# Fitting a helical minibinder to a NACHT domain-containing protein

A tyrosine on a loop near the target's N-terminus is the landmark of this binding site, with a hydrophobic patch on one side and a partly charged helix on the other. The target is a NACHT domain-containing protein from Gammaproteobacteria, possibly a single domain of it. The binder has 66 residues and meets it with two helices.

Target sequence: MPEFYIPRILRTQDGVEINQAELLMSEASFIIILAEPGAGKTDLLSDLAHQLNTKRYRANIFKNKVVQSTEDVLIIDGFDEVSKLEGENAIDVVLTKISAANPKSVVLSSRASEWNDSRNRGLISEYLDIPENQIATLYLQPLTYQDQQVFFDHHKKIE

Starting binder: QAEELARRLQELQREMYRVLMALRKAKAAGAGASPEEIARLEAELQDLKRRINDLEREYRRAISNQ

Folding the sequences together gives this model.
């Protein structure tokens, strides 16, 4: 259990802010979390995995492992690392492995710069046989100055 | 105490998720749950959502007073 937590805010493509409780309540079959470098997507996904009592997989490792289909939510972090290696085929590689794992739902993260949302949503729908209205794209918002201060004050206490 | 409020918020979020999963199972086809059980779970979920929103507001107020 992580002892340190900062509540995060995400934003839909329409600009609606959602908090972590709303993320947990989402009924979407596939959630894409896009972030800028340093925004903390790995921390968010680690907290989410802990709350859901499941594993967070690095995408590059996930594509090379056999994952048993036993978890309600499959959490895959860092699609951008696969995209840099596989180019335009990255989404096909990852979706093939997701389909084989057969999860009930997916949370996938990437840097926004490595994500072709229109194309990739179509492929998600085709590979996993889910309607596009069950695929959500969310943008992780950066920490505010006030949030950063909480983070820094915590680190002072540790030292 | 922003860090303590955040910890409490995380705990409420976890509890909310447990109730949400129980509700989804109760509503699943063939589950056999009574309408009264479903209504109780829905009320519990709504209560947790309210408490989470209140606590998040308290957290935001606390970090603004630094």
């Amino acid at each position: 259990m992580p002892e340190f937590y900062i509540p995060r805010i995400l934003r839909t493509q329409d600009g609606v802010e959602i908090n972590q409780a709303e993320l947990l309540m989402s009924e979407a079959s596939f959630i894409i979390i896009l972030a800028e470098p340093g925004a903390g997507k790995t921390d968010l996904l680690s907290d989410l995995a802990h709350q859901l009592n499941t594993k967070r997989y690095r995408a590059n490792i996930f594509k090379n492992k056999v994952v048993q289909s036993t978890e309600d939510v499959l959490i895959i972090d860092g699609f951008d690392e696969v995209s840099k290696l596989e180019g335009e085929n990255a989404i096909d590689v990852v979706l093939t492995k997701i389909s084989a794992a057969n999860p009930k739902s997916v949370v996938l993260s990437s840097r926004a710069s490595e994500w072709n949302d229109s194309r990739n949503r179509g492929l998600i729908s085709e590979y996993l046989d889910i309607p596009e209205n069950q695929i959500a794209t969310l943008y992780l918002q950066p920490l505010t100055y006030q949030d950063q201060q909480v983070f820094f004050d915590h680190h002072k206490k540790i030292e | 105490q922003a860090e303590e409020l955040a910890r409490r918020l995380q705990e409420l979020q976890r509890e909310m998720y447990r109730v949400l999963m129980a509700l989804r199972k109760a509503k699943a086809a063939g589950a056999g749950a009574s309408p009264e059980e479903i209504a109780r779970l829905e009320a519990e979920l709504q209560d947790l959502k309210r408490r989470i929103n209140d606590l998040e507001r308290e957290y935001r107020r606390a970090i603004s007073n630094q």

Every structure and binding effect here is predicted, and none is measured. In each round, a script mutates the template, meaning the best design so far. Mutations are always in the binder and carry forward only when the variant becomes the template.

## 1. What does R14→H do?

Binder R14, on helix 1, hydrogen-bonds to target H50. The variant comes out level in the prediction, so the starting design remains the template. Histidine rests against target Q51 and bonds to its backbone, apparently trading one polar contact for another of similar worth.

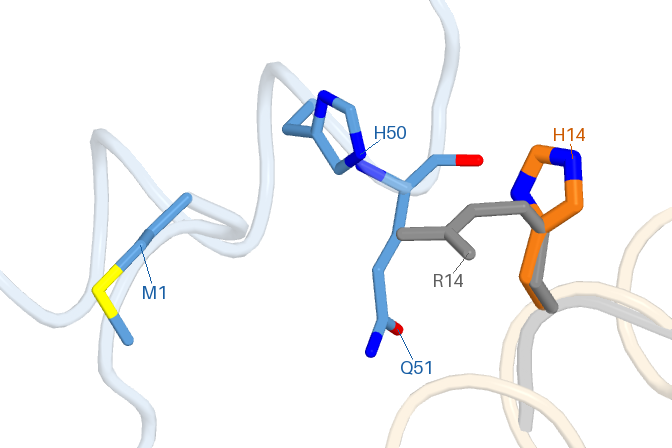
R14→H near target M1, H50 and Q51, with the old side chain gray, the new one orange and target residues blue. The close-ups each come from a single predicted structure, whose polar contacts are dashed; the description keeps to bonds found in a majority of the models.

## 2. How does L9→I fare?

Binder L9, on helix 1, lies against target P7. The mutation brings a predicted gain and enters the template. Isoleucine touches the same proline, so the contacts alone do not explain the difference. Its branching may simply suit the ring better.

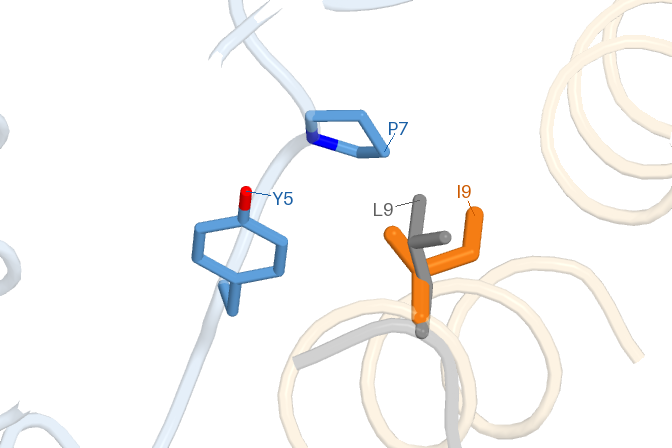
L9→I beside target Y5 and P7.

## 3. What comes of Q10→Y + K49→F + E56→H?

Binder Q10, on helix 1, touches target Y5 and hydrogen-bonds to D47. On helix 2, K49 leans on target M25, and E56 bonds to target N19. The trio comes out ahead in the prediction, and all three mutations carry forward.

The new tyrosine spreads across target M1, P2, Y5, D47, H50 and Q51, bonding to H50 and the Q51 backbone. Binder F49 meets target A21 and E22, while H56 meets target P7. An aromatic ring with a polar tip plausibly suits the mixed surface between loop and helix, although this round cannot divide the credit.

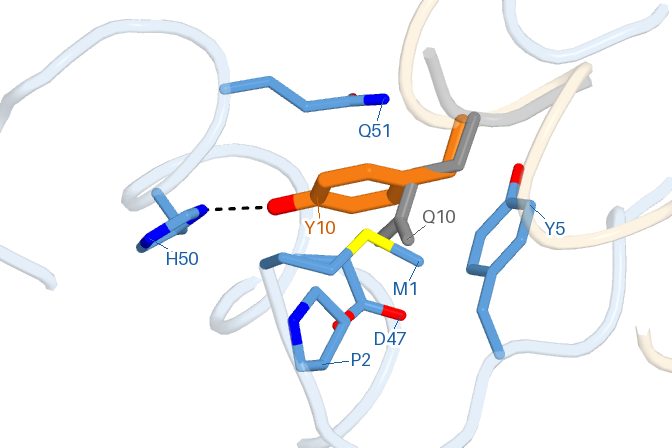
Q10→Y among target M1, P2, Y5, D47, H50 and Q51.

## 4. What happens with A6→L + Y10→R?

Binder A6, on helix 1, sits against target Y5 and P7, while Y10 spans the target's N-terminal loop and the helix bearing D47. The result is a large predicted loss, and the template stands.

Leucine contacts target F4 and I6 instead. Arginine forms a salt bridge with target D47 but gives up P2, H50 and Q51, and binder Q13 loses its bond to target Y5. A charge pair may be poor compensation for the ring's broad coverage, though leucine could share the blame.

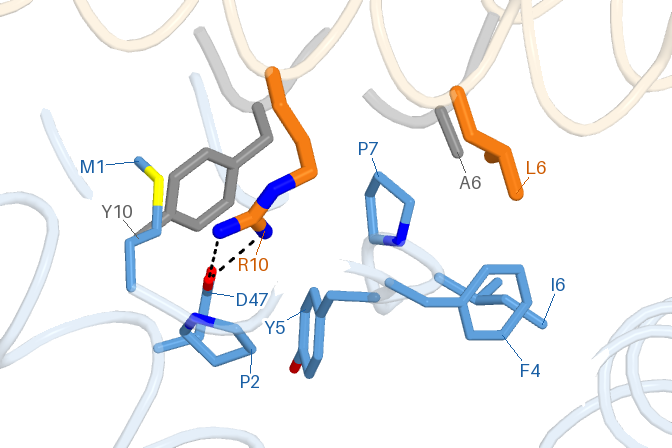
Y10→R and A6→L with target M1, F4, Y5, I6, P7 and D47.

## 5. Does M21→Q make a difference?

Binder M21, on helix 1, only grazes target D72. The prediction is essentially unchanged, and methionine stays. Glutamine grazes the same residue, suggesting that this position is peripheral. A salt bridge appears between binder R24 and target E27, with no evident net benefit.

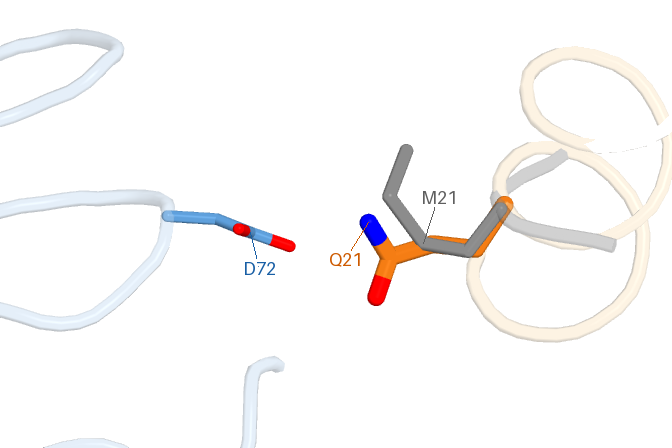
M21→Q next to target D72.

## 6. Where does I9→S + R24→N + Y59→R lead?

Binder I9 and, on helix 2, Y59 both touch target P7, and the tyrosine also bonds to target D147. Binder R24 brushes target M25, S26 and E27. This variant comes out far behind in the prediction and is set aside.

The binder adopts a different pose, in which S9 has no stable partner, N24 bonds to target E86, and R59 bonds to the backbone of target A100. Stripping hydrophobic cover from the target's P7 may have undone the original arrangement.

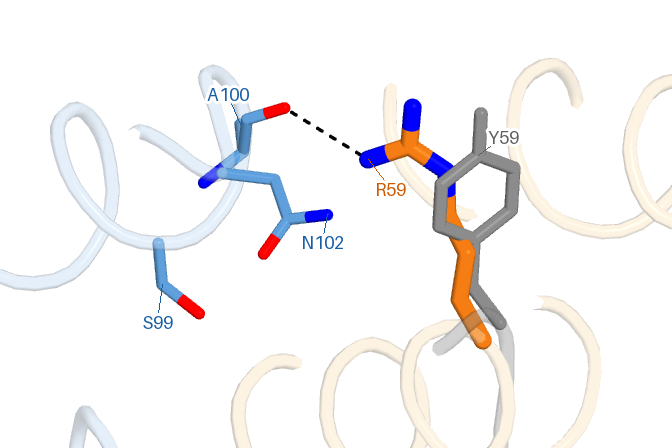
Y59→R near target S99, A100 and N102, with the old binder laid onto the new pose.

## 7. What is the effect of E3→Q + Q13→W + L45→I?

On helix 1, binder E3 touches target F4, bonds to H154 and pairs with K157. Binder Q13 nestles against target Q20, A21 and L24, bonding to Y5 and the A21 backbone. On helix 2, L45 contacts target M25. A large predicted loss follows, leaving the template as it is.

The variant cannot be placed reliably on the target, so there are no new contacts to read. Tryptophan may be too bulky for the space glutamine occupies, but it is not tested alone.

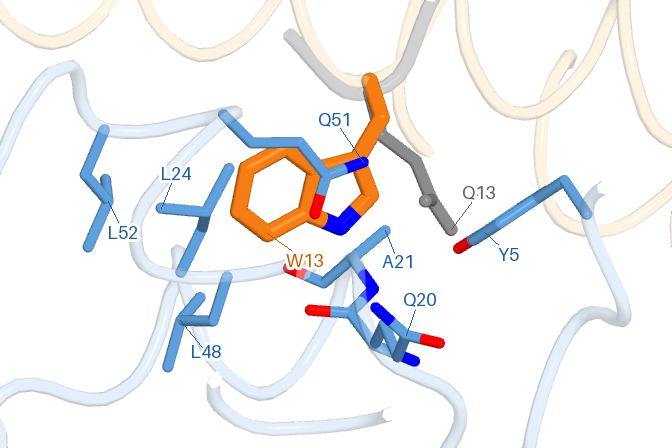
Q13→W among target Y5, Q20, A21, L24, L48, Q51 and L52.

## 8. How does M21→F + F49→D compare?

Binder M21 lies at the fringe by target D72, and F49 covers target A21 and E22. The pair falls far behind in the prediction, and neither mutation is kept.

F21 finds no lasting contact, D49 only skims target M25, and binder M16 loses target L24. Aspartate is the likelier culprit, since it removes a hydrophobic ring and puts negative charge near the target's acidic E22.

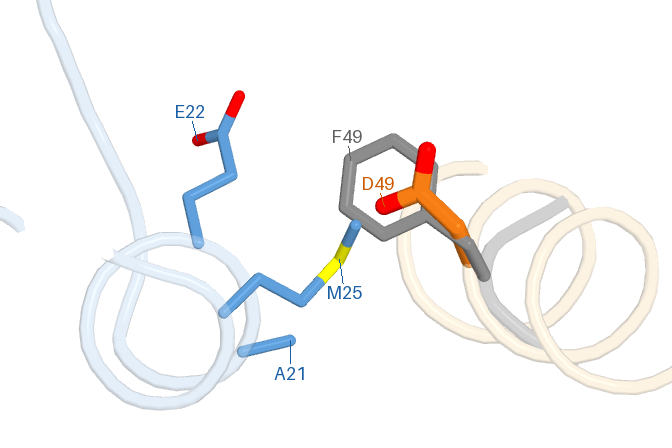
F49→D beside target A21, E22 and M25.

## 9. What follows from L45→P + F49→M + Y59→F?

All three lie on binder helix 2, where L45 touches target M25, F49 touches target A21 and E22, and Y59 touches target P7 and bonds to D147. The prediction shows about a tie, so the template is retained.

Proline makes no stable contact, but methionine reaches target A21, E22 and M25, and phenylalanine keeps P7. Binder Y17 adds contacts with target Q20, A21 and L48. Preserved hydrophobic packing may offset both the missing hydroxyl and proline's usual cost to a helix.

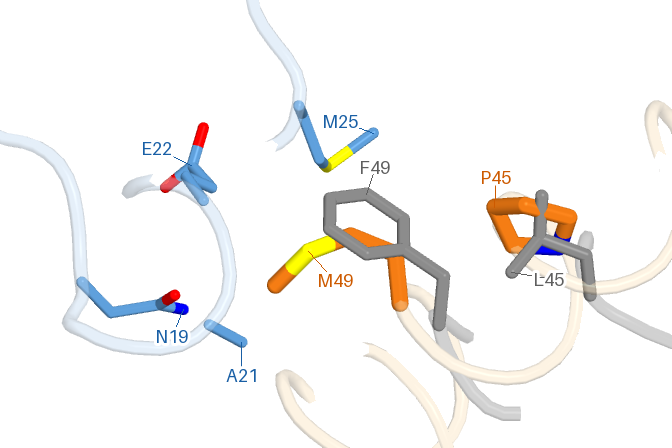
F49→M and L45→P with target N19, A21, E22 and M25.

## 10. What does Y10→Q + F49→I change?

Binder Y10 bridges the target's N-terminal loop and its D47, H50 and Q51, while F49 rests on target A21 and E22. The predicted loss is large, and both aromatic residues stay.

Glutamine reaches only target Y5 and D47, as it did earlier, and isoleucine shifts to target M25. This largely undoes the contacts these positions acquire in round 3, and the smaller footprint probably explains the result.

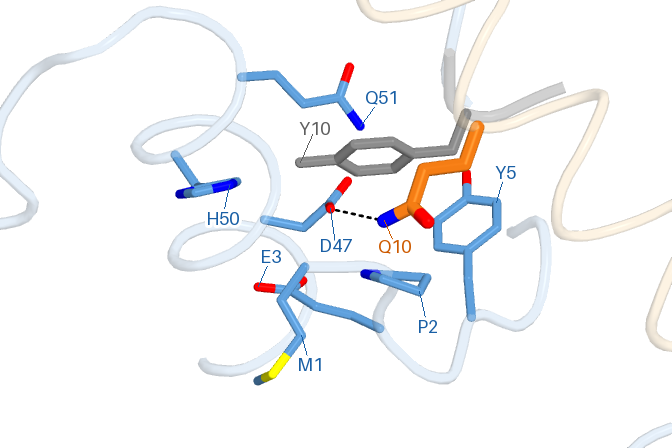
Y10→Q near target M1, P2, Y5, D47, H50 and Q51.

## 11. How does Q13→E + H56→L turn out?

Binder Q13 bonds to target Y5 and the A21 backbone, and H56 touches target P7. There is no clear predicted gain or loss, and the template holds.

Glutamate keeps the bond to target Y5, adds one to Q51 and still fits against Q20, A21 and L24. Leucine touches target P7 and N19. Glutamate's close resemblance in shape to glutamine may be why its charge is accommodated.

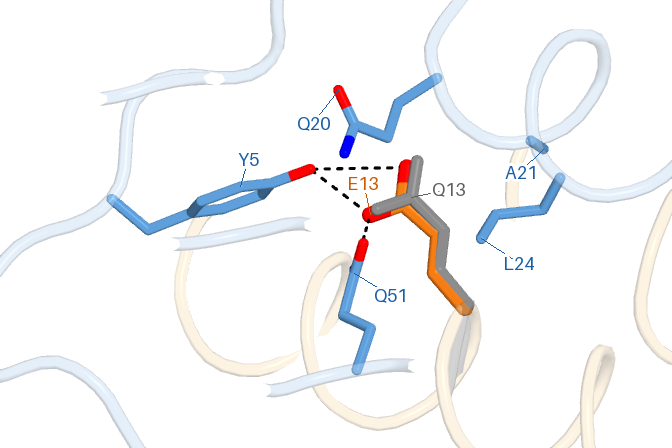
Q13→E among target Y5, Q20, A21, L24 and Q51.

## 12. What about Y17→D + L20→I + Y59→N?

On helix 1, binder Y17 lies against target L24 and L52, and L20 against target M25. Binder Y59 engages target P7 and D147. In the prediction this variant comes out far behind, and it is dropped.

No trustworthy pose emerges. Replacing two aromatic rings with short polar groups probably removes packing at both ends of the interface, though the individual effects cannot be separated.

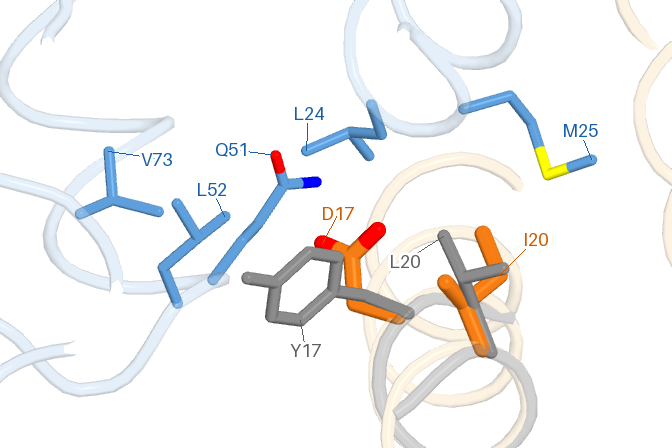
Y17→D and L20→I near target L24, M25, Q51, L52 and V73, with the variant laid onto the earlier design's pose.

## 13. What results from E3→L + R24→K + R60→P?

Binder E3 contacts target F4, H154 and K157, R24 skirts the target loop from M25 to E27, and R60, on helix 2, pairs with target D147. The combination gives a predicted loss and is not adopted.

Leucine retains only target F4, lysine grazes target E27, and proline has no stable partner. Binder Y10 also loses its bond to target H50. The missing salt bridges could contribute, as could strain from proline at this point in the helix.

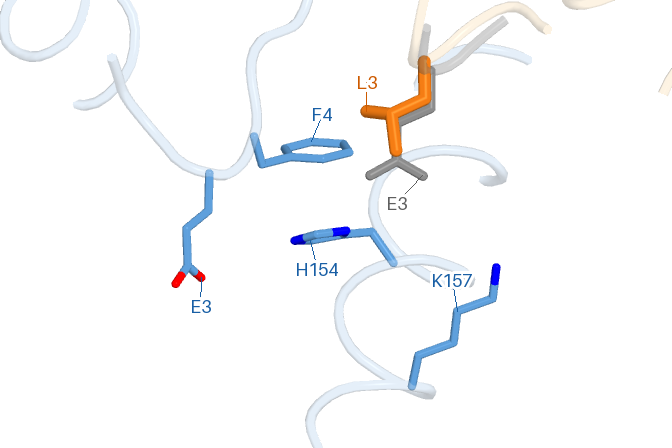
Binder E3→L beside the target's E3, F4, H154 and K157.

## 14. What does Y10→E do on its own?

Binder Y10 lies across target M1, P2, Y5, D47, H50 and Q51. This single mutation causes a large predicted loss, so tyrosine remains. The variant has no dependable placement on the target. Glutamate lacks the ring's broad surface and may also be repelled by target D47.

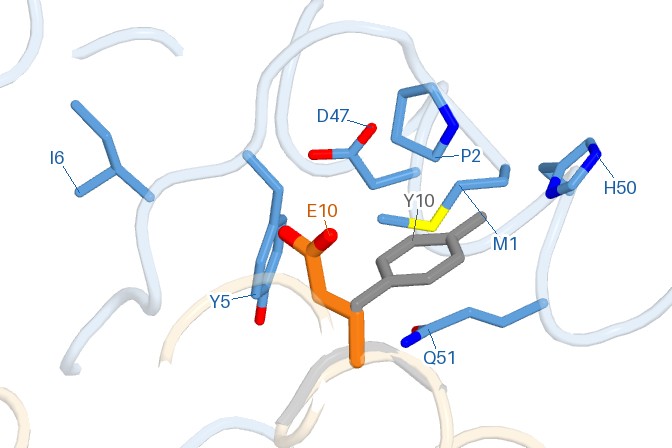
Y10→E near target M1, P2, Y5, D47, H50 and Q51, with the variant laid onto the earlier design's pose.

## 15. How does A2→P + M16→F fare?

Binder A2, at the start of helix 1, just reaches target V150, while M16 sits on target A21, L24 and M25. The pair comes out ahead in the prediction and becomes the template.

Proline settles against target V150, and phenylalanine covers A21 and M25. Binder Y17 gains target A21, L48 and a bond to the Q20 backbone, while Q13 gives up target A21 and L24. Proline is generally comfortable in a helix's first turn, and a ring may suit the hydrophobic patch. Either or both could be responsible.

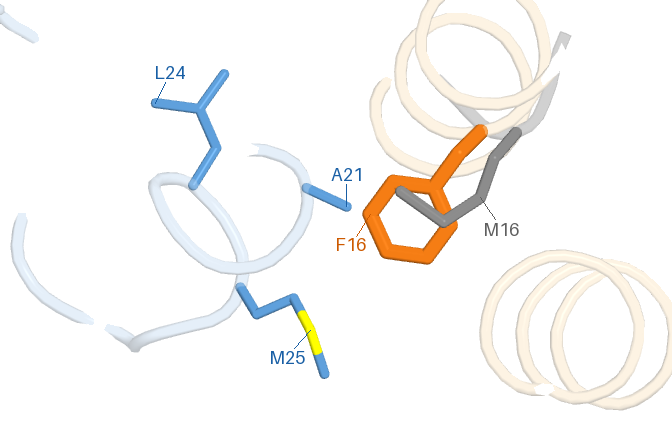
M16→F against target A21, L24 and M25.

## 16. What happens with Y10→R alone?

In this template, binder Y10 touches target M1, P2, Y5, D47 and Q51. The variant lands far behind in the prediction and is discarded.

Arginine keeps target Y5 and forms a salt bridge with D47, but binder A6 and Q13 lose their links to target Y5, and binder R7 loses target M1. Since either charge fares badly at position 10, the tyrosine's shape and packing seem to be what count.

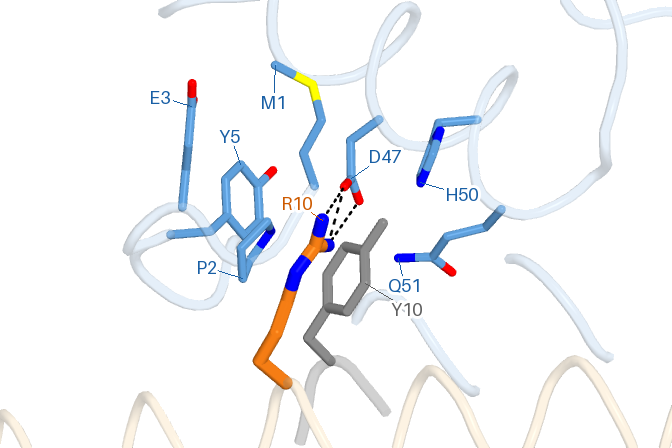
Y10→R among target M1, P2, Y5, D47, H50 and Q51.

## 17. Does E3→H shift the prediction?

Binder E3 bonds to target H154 and forms a salt bridge with K157. The two designs come out about even, and glutamate is retained. Histidine lies against target F4 and H154, so ring packing may make up for the lost polar interactions.

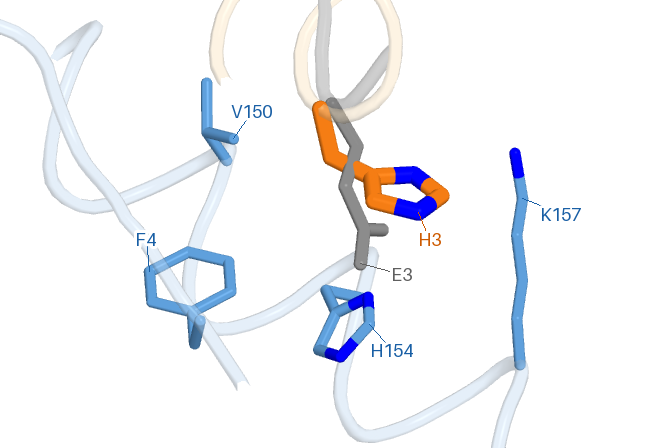
E3→H with target F4, V150, H154 and K157.

## 18. What comes of A6→L + F49→Y + N53→R?

Binder A6 touches target Y5 and P7, F49 covers target A21, E22 and M25, and N53, on helix 2, bonds to target N19. The outcome is a large predicted loss, and the template stays.

Leucine contacts target F4, I6 and P7, tyrosine keeps only target E22, and arginine finds no steady partner. Binder Y10 loses target D47, and Y59 loses target P7. Leucine may wedge the helices away from the loop, which would fit round 4, but it is never tested alone.

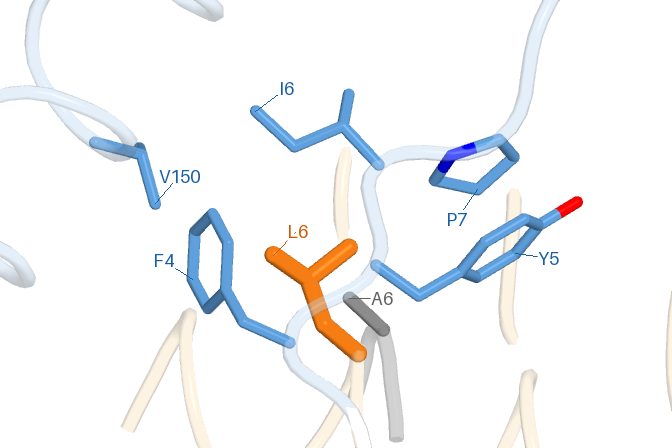
A6→L beside target F4, Y5, I6, P7 and V150.

## What does this target want from a binder?

The best design is the template from round 15, which comes out far ahead of the start in the prediction and has a confidently modelled interface. It carries A2→P + L9→I + Q10→Y + M16→F + K49→F + E56→H.

Final binder: QPEELARRIYELQREFYRVLMALRKAKAAGAGASPEEIARLEAELQDLFRRINDLHREYRRAISNQ

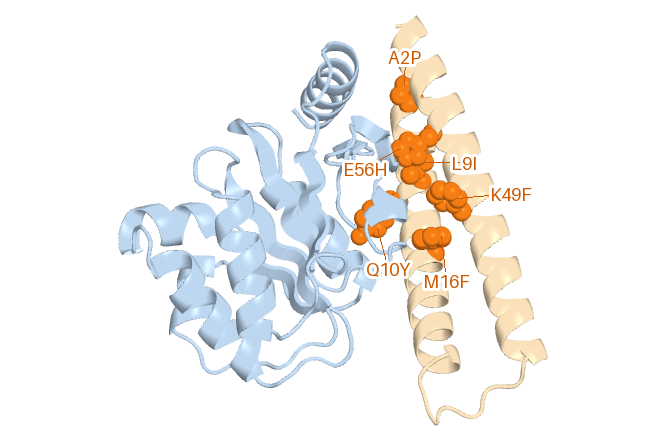
The whole final complex, with the target pale blue, the binder pale orange and side chains that differ from the start as orange spheres.

The predictions most clearly favor tyrosine at binder position 10, joining the target's N-terminal loop to the helix bearing D47 and Q51. Around target Y5 and P7, they favor isoleucine over leucine at binder position 9. Combined mutations also suggest a small residue at 6, a glutamine-sized hydrogen-bonding residue at 13 and an aromatic ring at 59.

Over the target's A21, L24 and M25, the favored designs present hydrophobic side chains: phenylalanine at 16, tyrosine at 17, leucine at 20, and phenylalanine or methionine at 49. Toward the other end, they place proline at 2 against target V150 and keep arginine at 60 opposite target D147. All of these preferences rest on grouped mutations. Binder positions 3, 14 and 21 each accept a single polar substitution with little predicted effect.

The predictions argue most firmly against arginine or glutamate at binder position 10. With less certainty, they also disfavor added bulk at 6 or 13, and polar or charged replacements for the packing residues at 9, 17, 49 and 59.